Designing a nanobody against PocR

The target is the Pdu/cob regulatory protein PocR, from Enterobacteriaceae.

Target sequence: MTVKMKKALRYIDAHLSDDLRLEDVASHVYLSPYYFSKLFKKYQGIGFNAWVNRQRMVSARELLCHSGWSIASIARNLGFSQTSYFCKVFRQTYQITPQAYRQQINESSRPPSI

Starting nanobody, numbered sequentially along the chain: QLQLVESGGGLVQPGGSLRLSCEASGFISGSETNYWYRQAPGKQRELVAFIREDGKKAYADSVKGRFTISRDNAKNTVYLQMNSLRPEDTAIYYCAKGPKDLLSGELYWGKGTPVTVSS

This is the structural model for those sequences.
């Protein structure tokens, strides 16, 4: 993995919650967007947008389990402008909807009835 | 048995800074996410930030850009750097740790450290 690719991955990680564009990352590492796109896919095995969505999903389950925030607020916190798209990417990633996942966790953590 | 001890709280003027520490001791099994929560008087406890084992972080919108979570694995210590503090940040701050398996849902809690932001 090159020095420029490591720098790009750090930049992506630091900006996951922002409007993160391929062109901005390419500019940060002094590469053309075209060359960066090819290099990124070579080293990561998937395209830039798919990679970013996967990284945004890493924290999604913690937020669903432990934040108490609405699904819309979680989506926005993770950098999604559309809640429906977040739900689609989450279901594609984890094979369960965000709502169903949260309900599963809440049922497992529900305090005993008094 | 895992114990979490918060420190670094106190009284500070608006616009000031504090750094909270959460030192873990005792047996820690597996990789864990570290959390900071806070609870203001009469309010529900709310998530402030977390840091995952892989270093990914999340922040509540109310603190984003002002607070920074970090971890020193060598010291088993998690930090919350709080800058540009406001009166509404006044709360008891709690650190917590969760297991790698999120389906268990159980958190281990510290005792809390009070933070007061006032003139």
């Amino acid at each position: 993995m090159t020095v420029k690719m490591k720098k790009a991955l750090r930049y992506i990680d630091a900006h996951l919650s922002d409007d993160l564009r391929l062109e901005d990352v390419a500019s940060h590492v002094y590469l053309s967007p075209y060359y960066f796109s090819k290099l990124f896919k070579k080293y990561q095995g998937i395209g830039f947008n798919a990679w970013v969505n996967r990284q945004r999903m890493v924290s999604a389950r913690e937020l669903l389990c432990h934040s108490g925030w609405s699904i819309a607020s979680i989506a926005r916190n993770l950098g999604f402008s559309q809640t429906s798209y977040f739900c689609k990417v989450f279901r594609q990633t984890y094979q369960i909807t965000p709502q169903a996942y949260r309900q599963q966790i809440n049922e497992s953590s529900r305090p005993p009835s008094i | 048995q895992l114990q979490l001890v918060e420190s670094g709280g106190g009284l500070v003027q608006p616009g000031g800074s504090l750094r909270l520490s959460c030192e873990a001791s005792g047996f820690i099994s597996g990789s864990e996410t570290n959390y900071w929560y806070r609870q203001a008087p009469g309010k529900q406890r709310e998530l402030v930030a977390f840091i995952r084992e892989d270093g990914k972080k999340a922040y509540a919108d109310s603190v984003k850009g002002r607070f920074t979570i970090s971890r020193d694995n060598a010291k088993n210590t998690v930090y919350l750097q709080m800058n540009s503090l406001r009166p509404e940040d006044t709360a008891i701050y709690y650190c917590a740790k969760g297991p790698k398996d999120l389906l268990s849902g159980e958190l281990y809690w510290g005792k809390g450290t009070p933070v007061t932001v006032s003139s």

All structures and binding changes here are computed predictions, not measurements.

1. Problem: Where does threonine in place of the binder's Asp54 stand relative to the starting design? Solution: Far behind in predicted binding. Asp54, in CDR2, only grazes the target's Val58, yet with threonine the nanobody cannot be placed reliably on the target. So faint a contact does not explain so large a loss. The starting design remains the running best.

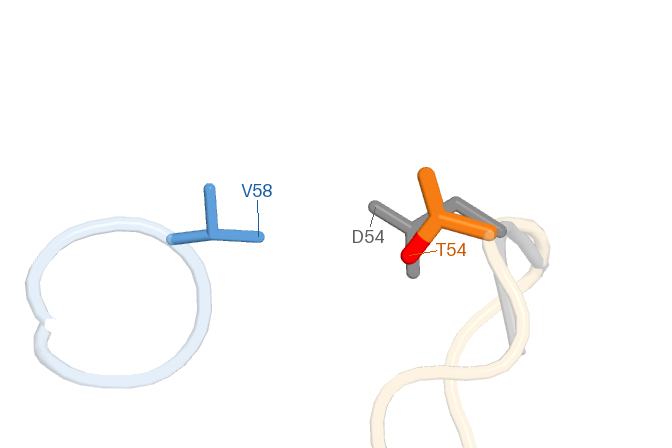
Threonine (orange) in place of Asp54 (gray), laid onto the earlier pose, with the target's Val58 in blue. Dashes in these pictures mark polar contacts in a single prediction; only those that persist from model to model count as bonds in the text.

2. Problem: Does tryptophan in place of the binder's Asp54 cost us anything? Solution: Yes, a great deal of predicted binding is lost. Again no dependable binding arrangement emerges. A small side chain and a bulky one have now fared alike, so size alone is unlikely to be the cause. Asp54 stays.

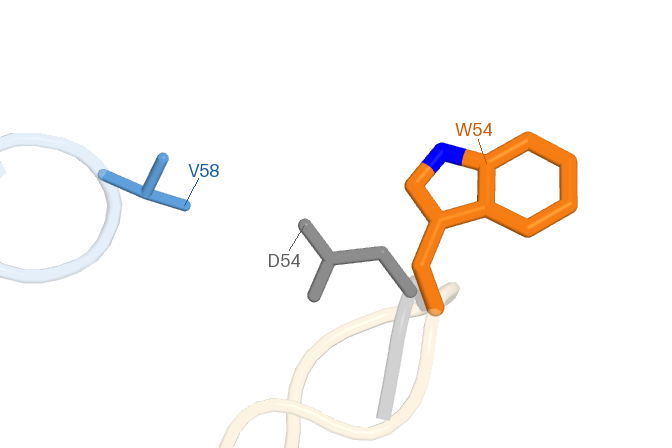
Tryptophan in place of Asp54, laid onto the earlier pose, with the target's Val58.

3. Problem: Is there any binding penalty from leucine in place of the binder's Gly105? Solution: None; the prediction is a bonus. Glycine at this CDR3 position merely brushes the target's His66 and Ser109, whereas leucine rests against the target's Cys65 and Ile105. It probably helps by covering a nonpolar patch that glycine has no side chain to reach. This variant becomes the running best.

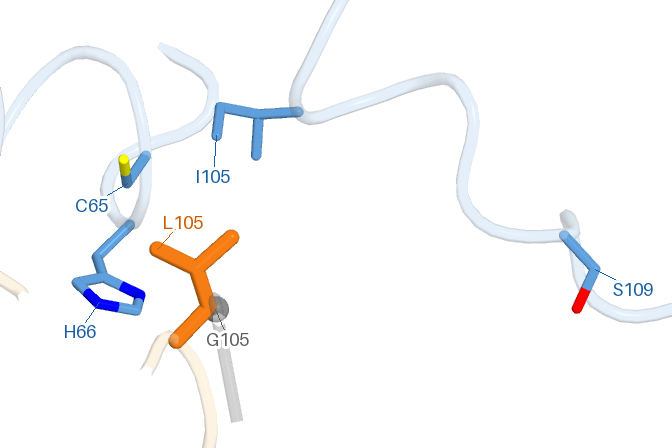
Leucine in place of Gly105, with the target's Cys65, His66, Ile105 and Ser109.

4. Problem: With Leu105 in the binder, should we expect threonine in place of Asp54 to boost binding? Solution: No, expect a steep decline. Aspartate still just skims the target's Val58, and threonine again leaves the nanobody's placement uncertain. The CDR3 mutation has not changed the answer, and the running best stands.

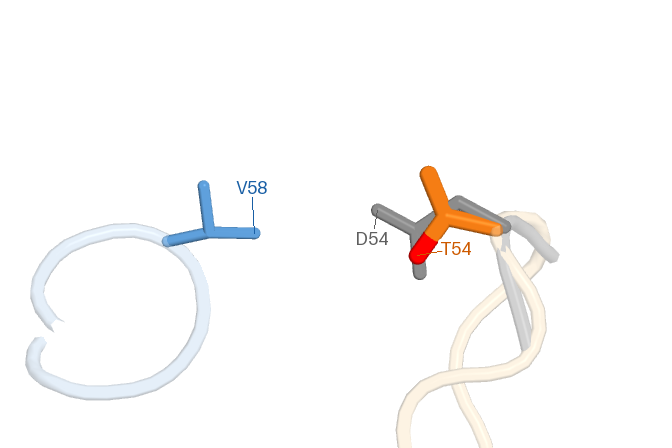
Threonine in place of Asp54, overlaid on the earlier pose, with the target's Val58.

5. Problem: Could three binder mutations together, glycine in place of Ser29, tyrosine in place of Lys56 and isoleucine in place of Leu102, weaken the interaction? Solution: Unlikely; they are predicted to strengthen it, and all are carried forward. In CDR2, Lys56 forms a salt bridge with the target's Asp13 and lies against its Gln55 and Val58. Tyrosine instead meets the target's nonpolar Leu16 and Leu78 and hydrogen bonds to its Asn77 backbone. In CDR3, Ile102 keeps leucine's contact with the target's Glu62 but not Arg61, while position 29 in CDR1 has no lasting contact either way. The whole nanobody also shifts. Its Tyr35, Leu47 backbone and Arg52 gain hydrogen bonds to the target's Glu62, Trp69 and Ser59, respectively, while its Phe50 leaves the target's Ser59 and its Arg52 leaves the target's Val58. No single mutation can take the credit.

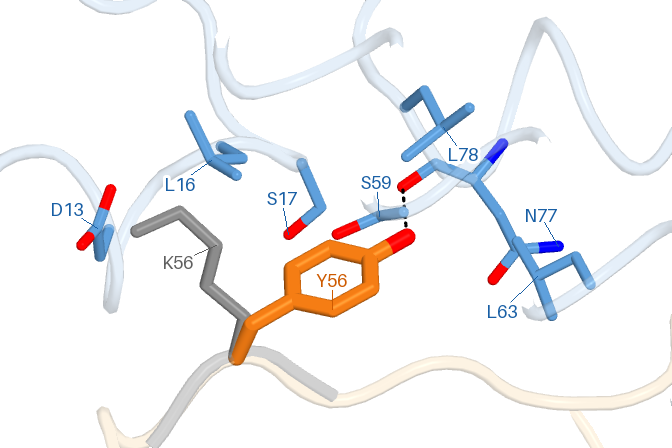
Tyrosine in place of Lys56, with the old binder laid onto the new pose and target residues including Asp13, Leu16, Asn77 and Leu78.

6. Problem: Would arginine in place of the binder's Tyr56 be preferred over the running best? Solution: No, the running best is predicted to bind better. Arginine still touches the target's Leu16 but gives up Leu78 and the bond to the Asn77 backbone. The binder's Arg52 and Asp54 also lose their contacts with the target's Ser59 and Asp13. An aromatic ring plausibly suits the two leucines better than a flexible, charged chain does, and Tyr56 stays.

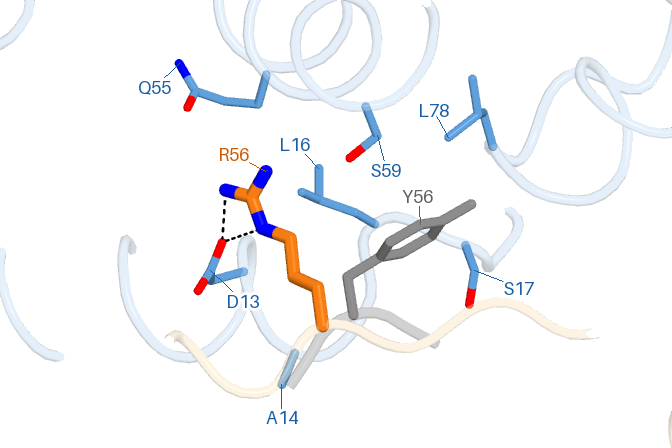
Arginine in place of Tyr56, with target residues including Asp13, Leu16, Ser59 and Leu78.

7. Problem: Where does glutamine in place of the binder's Leu107 stand relative to the running best? Solution: Behind it in predicted binding, so leucine is kept. This CDR3 leucine leans on the target's His66. Glutamine holds that contact and even adds a hydrogen bond to the histidine. The new bond may not repay the cost of drawing a polar amide out of water.

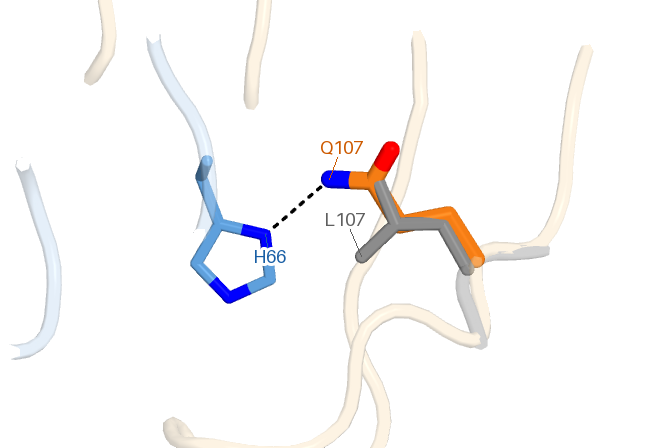
Glutamine in place of Leu107, with the target's His66.

8. Problem: Does leucine in place of the binder's Arg52 cost us anything? Solution: Yes, predicted binding falls sharply. This CDR2 arginine hydrogen bonds to the target's Ser59, and with leucine no trustworthy complex appears. Leucine's side chain is shorter, uncharged and unable to hydrogen bond, which probably matters near the target's acidic Glu62. Arg52 is retained.

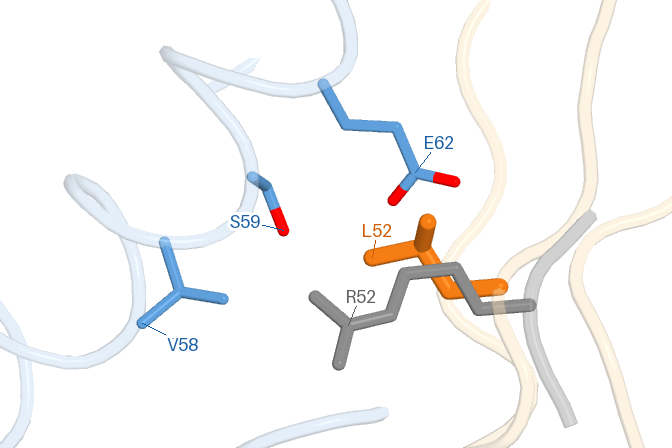
Leucine in place of Arg52, laid onto the earlier pose, with the target's Val58, Ser59 and Glu62.

9. Problem: On the present running best, is there any penalty from threonine in place of the binder's Asp54? Solution: None; this time it is a predicted bonus, and it is carried forward. Asp54 now sits against the target's Asp13, bringing two negative charges together. Threonine keeps the contact, removes the repulsion and adds a hydrogen bond. The contrast with rounds 1 and 4 probably arises from round 5, which shifts the nanobody and removes Lys56, the former partner of that target aspartate. A rejected mutation can deserve another try once its surroundings change.

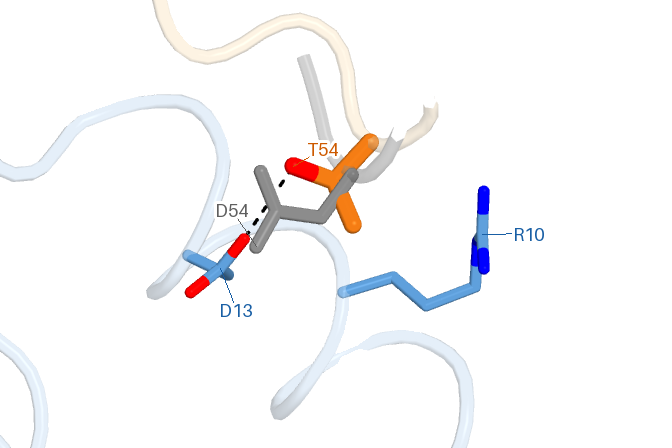
Threonine in place of Asp54, with the target's Arg10 and Asp13.

10. Problem: Should we expect leucine in place of the binder's Pro99 to boost binding? Solution: No, expect essentially no change. Neither residue at this CDR3 position steadily touches the target. Elsewhere, the binder's Glu53 and Lys100 gain salt bridges to the target's Arg10 and Asp13, while its Ile102 and Leu103 lose contacts with the target's Glu62, His66 and Cys65. These changes may cancel out. Pro99 stays.

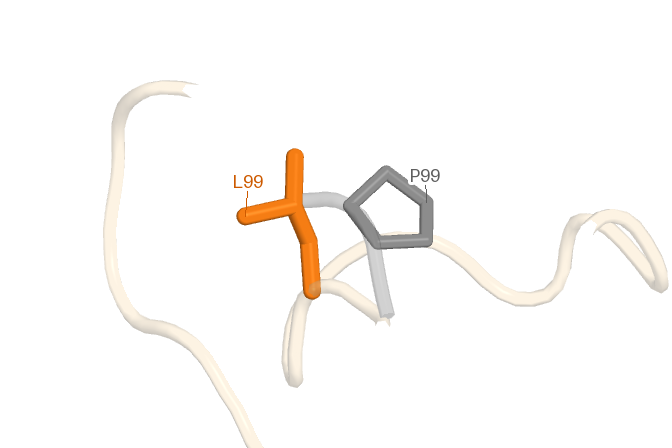
Leucine in place of Pro99, with the old binder laid onto the new pose and no target residue near enough to draw.

11. Problem: Could valine in place of Gly29, arginine in place of Tyr56 and leucine in place of Pro99 weaken the binder's hold? Solution: Yes, they are predicted to weaken it, and none is kept. Positions 29 and 99 still make no consistent contact. Arg56 forms a salt bridge with the target's Asp13, hydrogen bonds to that residue's backbone and to Ser59, and touches Ala14 and Leu16, but abandons Asn77 and Leu78. The binder's Leu105 reaches the target's Ser109, yet its Thr33, Arg52 and Ala58 lose contacts with the target's Glu62, Ser59 and Asn77. Round 6 makes arginine the likeliest culprit, though valine is never tested alone.

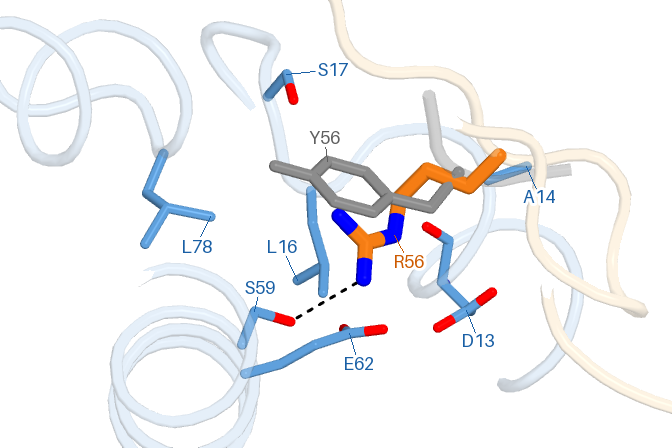
Arginine in place of Tyr56, with target residues including Asp13, Ala14, Leu16 and Ser59.

12. Problem: Would phenylalanine in place of the binder's Tyr56 be preferred over the running best? Solution: No; neither is predicted to bind better, so tyrosine stays. Lacking the hydroxyl, phenylalanine loses the bond to the target's Asn77 backbone, but it keeps Leu16 and Leu78 and adds Ala14 and Ser17. The binder's Thr54 also gains the target's Ala14, while its Leu103 loses the target's Cys65. The ring appears to matter more than the hydroxyl.

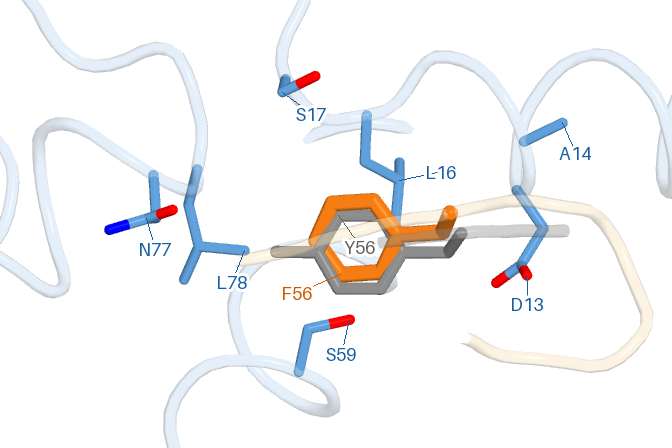
Phenylalanine in place of Tyr56, with target residues including Ala14, Leu16, Ser17, Asn77 and Leu78.

13. Problem: Where does a binder with histidine in place of Thr33, histidine in place of Thr54 and arginine in place of Tyr56 stand? Solution: Far behind the running best in predicted binding, so it is dropped. In CDR1, His33 loses threonine's hydrogen bond to the target's Glu62. His54 scarcely reaches the target's Asp13, to which Thr54 bonds. Arg56 contacts the target's Asp13 and Asn77 but leaves both leucines, and the binder's Ala58 parts from that asparagine. The histidines may be too bulky for these close polar contacts, but the three effects cannot be separated.

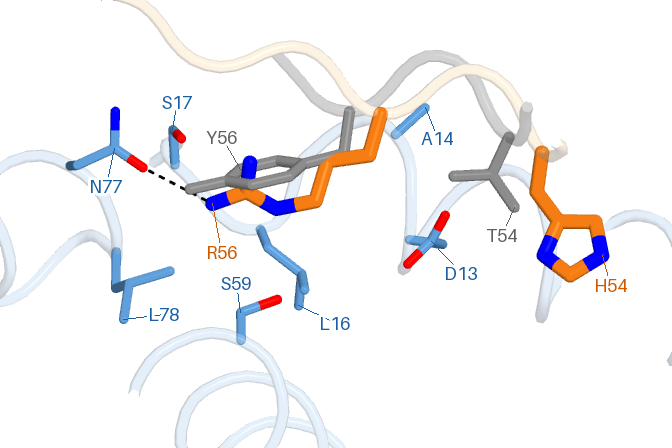
Arginine in place of Tyr56 and histidine in place of Thr54, with target residues including Asp13, Leu16, Asn77 and Leu78.

14. Problem: Does asparagine in place of the binder's Phe50 cost us anything? Solution: No, it gains predicted binding and gives a new running best. This CDR2 phenylalanine presses against the target's Glu62 and Leu63, which asparagine hardly touches. However, the binder's Thr33 now settles against that glutamate, and its Ala58 against that leucine. Removing a bulky ring may let the neighbours fit more closely.

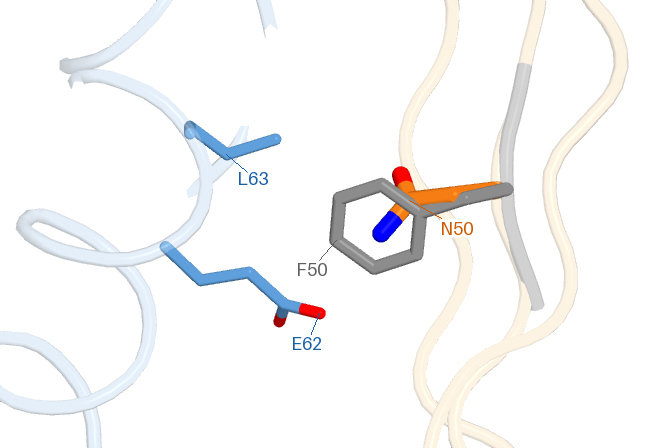
Asparagine in place of Phe50, with the target's Glu62 and Leu63.

15. Problem: Is there any binding penalty from phenylalanine in place of the binder's Ile102? Solution: None is predicted, and no bonus either. Both residues lie against the target's Glu62 and bond to its His66 through their backbone. Phenylalanine also reaches the target's Val58, and the binder's Leu105 picks up the target's Ser109. The shared contacts may be all this position needs, and Ile102 stays.

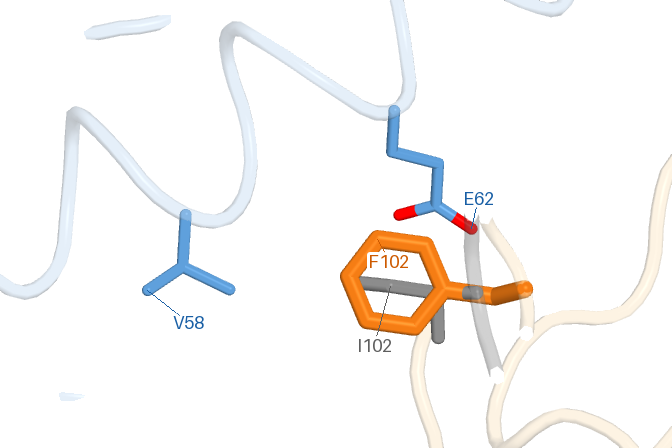
Phenylalanine in place of Ile102, with the target's Val58 and Glu62.

16. Problem: Should we expect a boost from histidine in place of Arg52, tryptophan in place of Leu103 and phenylalanine in place of Leu105 in the binder? Solution: No, expect a large decline. Arg52 has a hydrogen bond to the target's Ser59 and a salt bridge with its Glu62; histidine manages only a hydrogen bond to the glutamate. Trp103 loses leucine's contacts with the target's Arg61 and Cys65, while Phe105 preserves those with the target's Cys65 and Ile105. The binder's Thr33, Tyr35 and Thr54 also shed contacts. Round 8 casts suspicion on losing arginine, but tryptophan may contribute too. None of these mutations is kept.

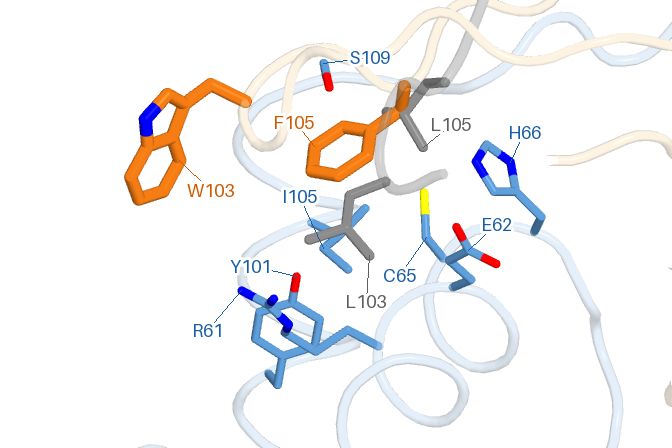
Phenylalanine in place of Leu105 and tryptophan in place of Leu103, with target residues including Arg61, Cys65 and Ile105.

The overall best design comes from round 14. It carries Gly29, Asn50, Thr54, Tyr56, Ile102 and Leu105, has a confidently modelled interface, and is predicted to bind far better than the start.

Final sequence: QLQLVESGGGLVQPGGSLRLSCEASGFIGGSETNYWYRQAPGKQRELVANIRETGYKAYADSVKGRFTISRDNAKNTVYLQMNSLRPEDTAIYYCAKGPKDILSLELYWGKGTPVTVSS

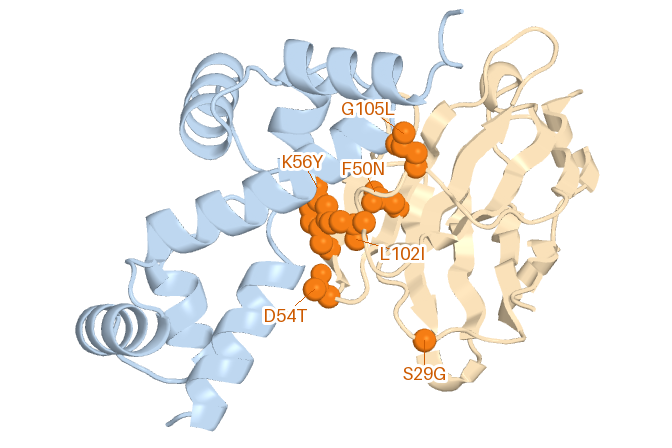
The final complex, with the target in pale blue, the binder in pale orange and the side chains that differ from the start as orange spheres.

The predictions favor a binder that surrounds the target's Glu62 with polar partners: Thr33, Tyr35 and the positively charged Arg52. They favor an aromatic ring at binder position 56 against the target's Leu16 and Leu78, asparagine over phenylalanine at 50 and, in the shifted pose, a small neutral threonine at 54 beside the target's Asp13. In CDR3, nonpolar side chains at 102, 103, 105 and 107 cover the target's helix from Arg61 to His66 and reach its Ile105. The binder's Tyr37, Leu47 and Ala58 through Asp61 add contacts around the target's His66, Trp69, Arg76 and Asn77, though no round tests them.

The predictions disfavor replacing the binder's Arg52, putting arginine at 56 or putting glutamine at 107. Histidine at 33 or 54 and tryptophan at 103 are suspect, but appear only alongside other mutations. Extra contacts alone are no assurance of better predicted binding.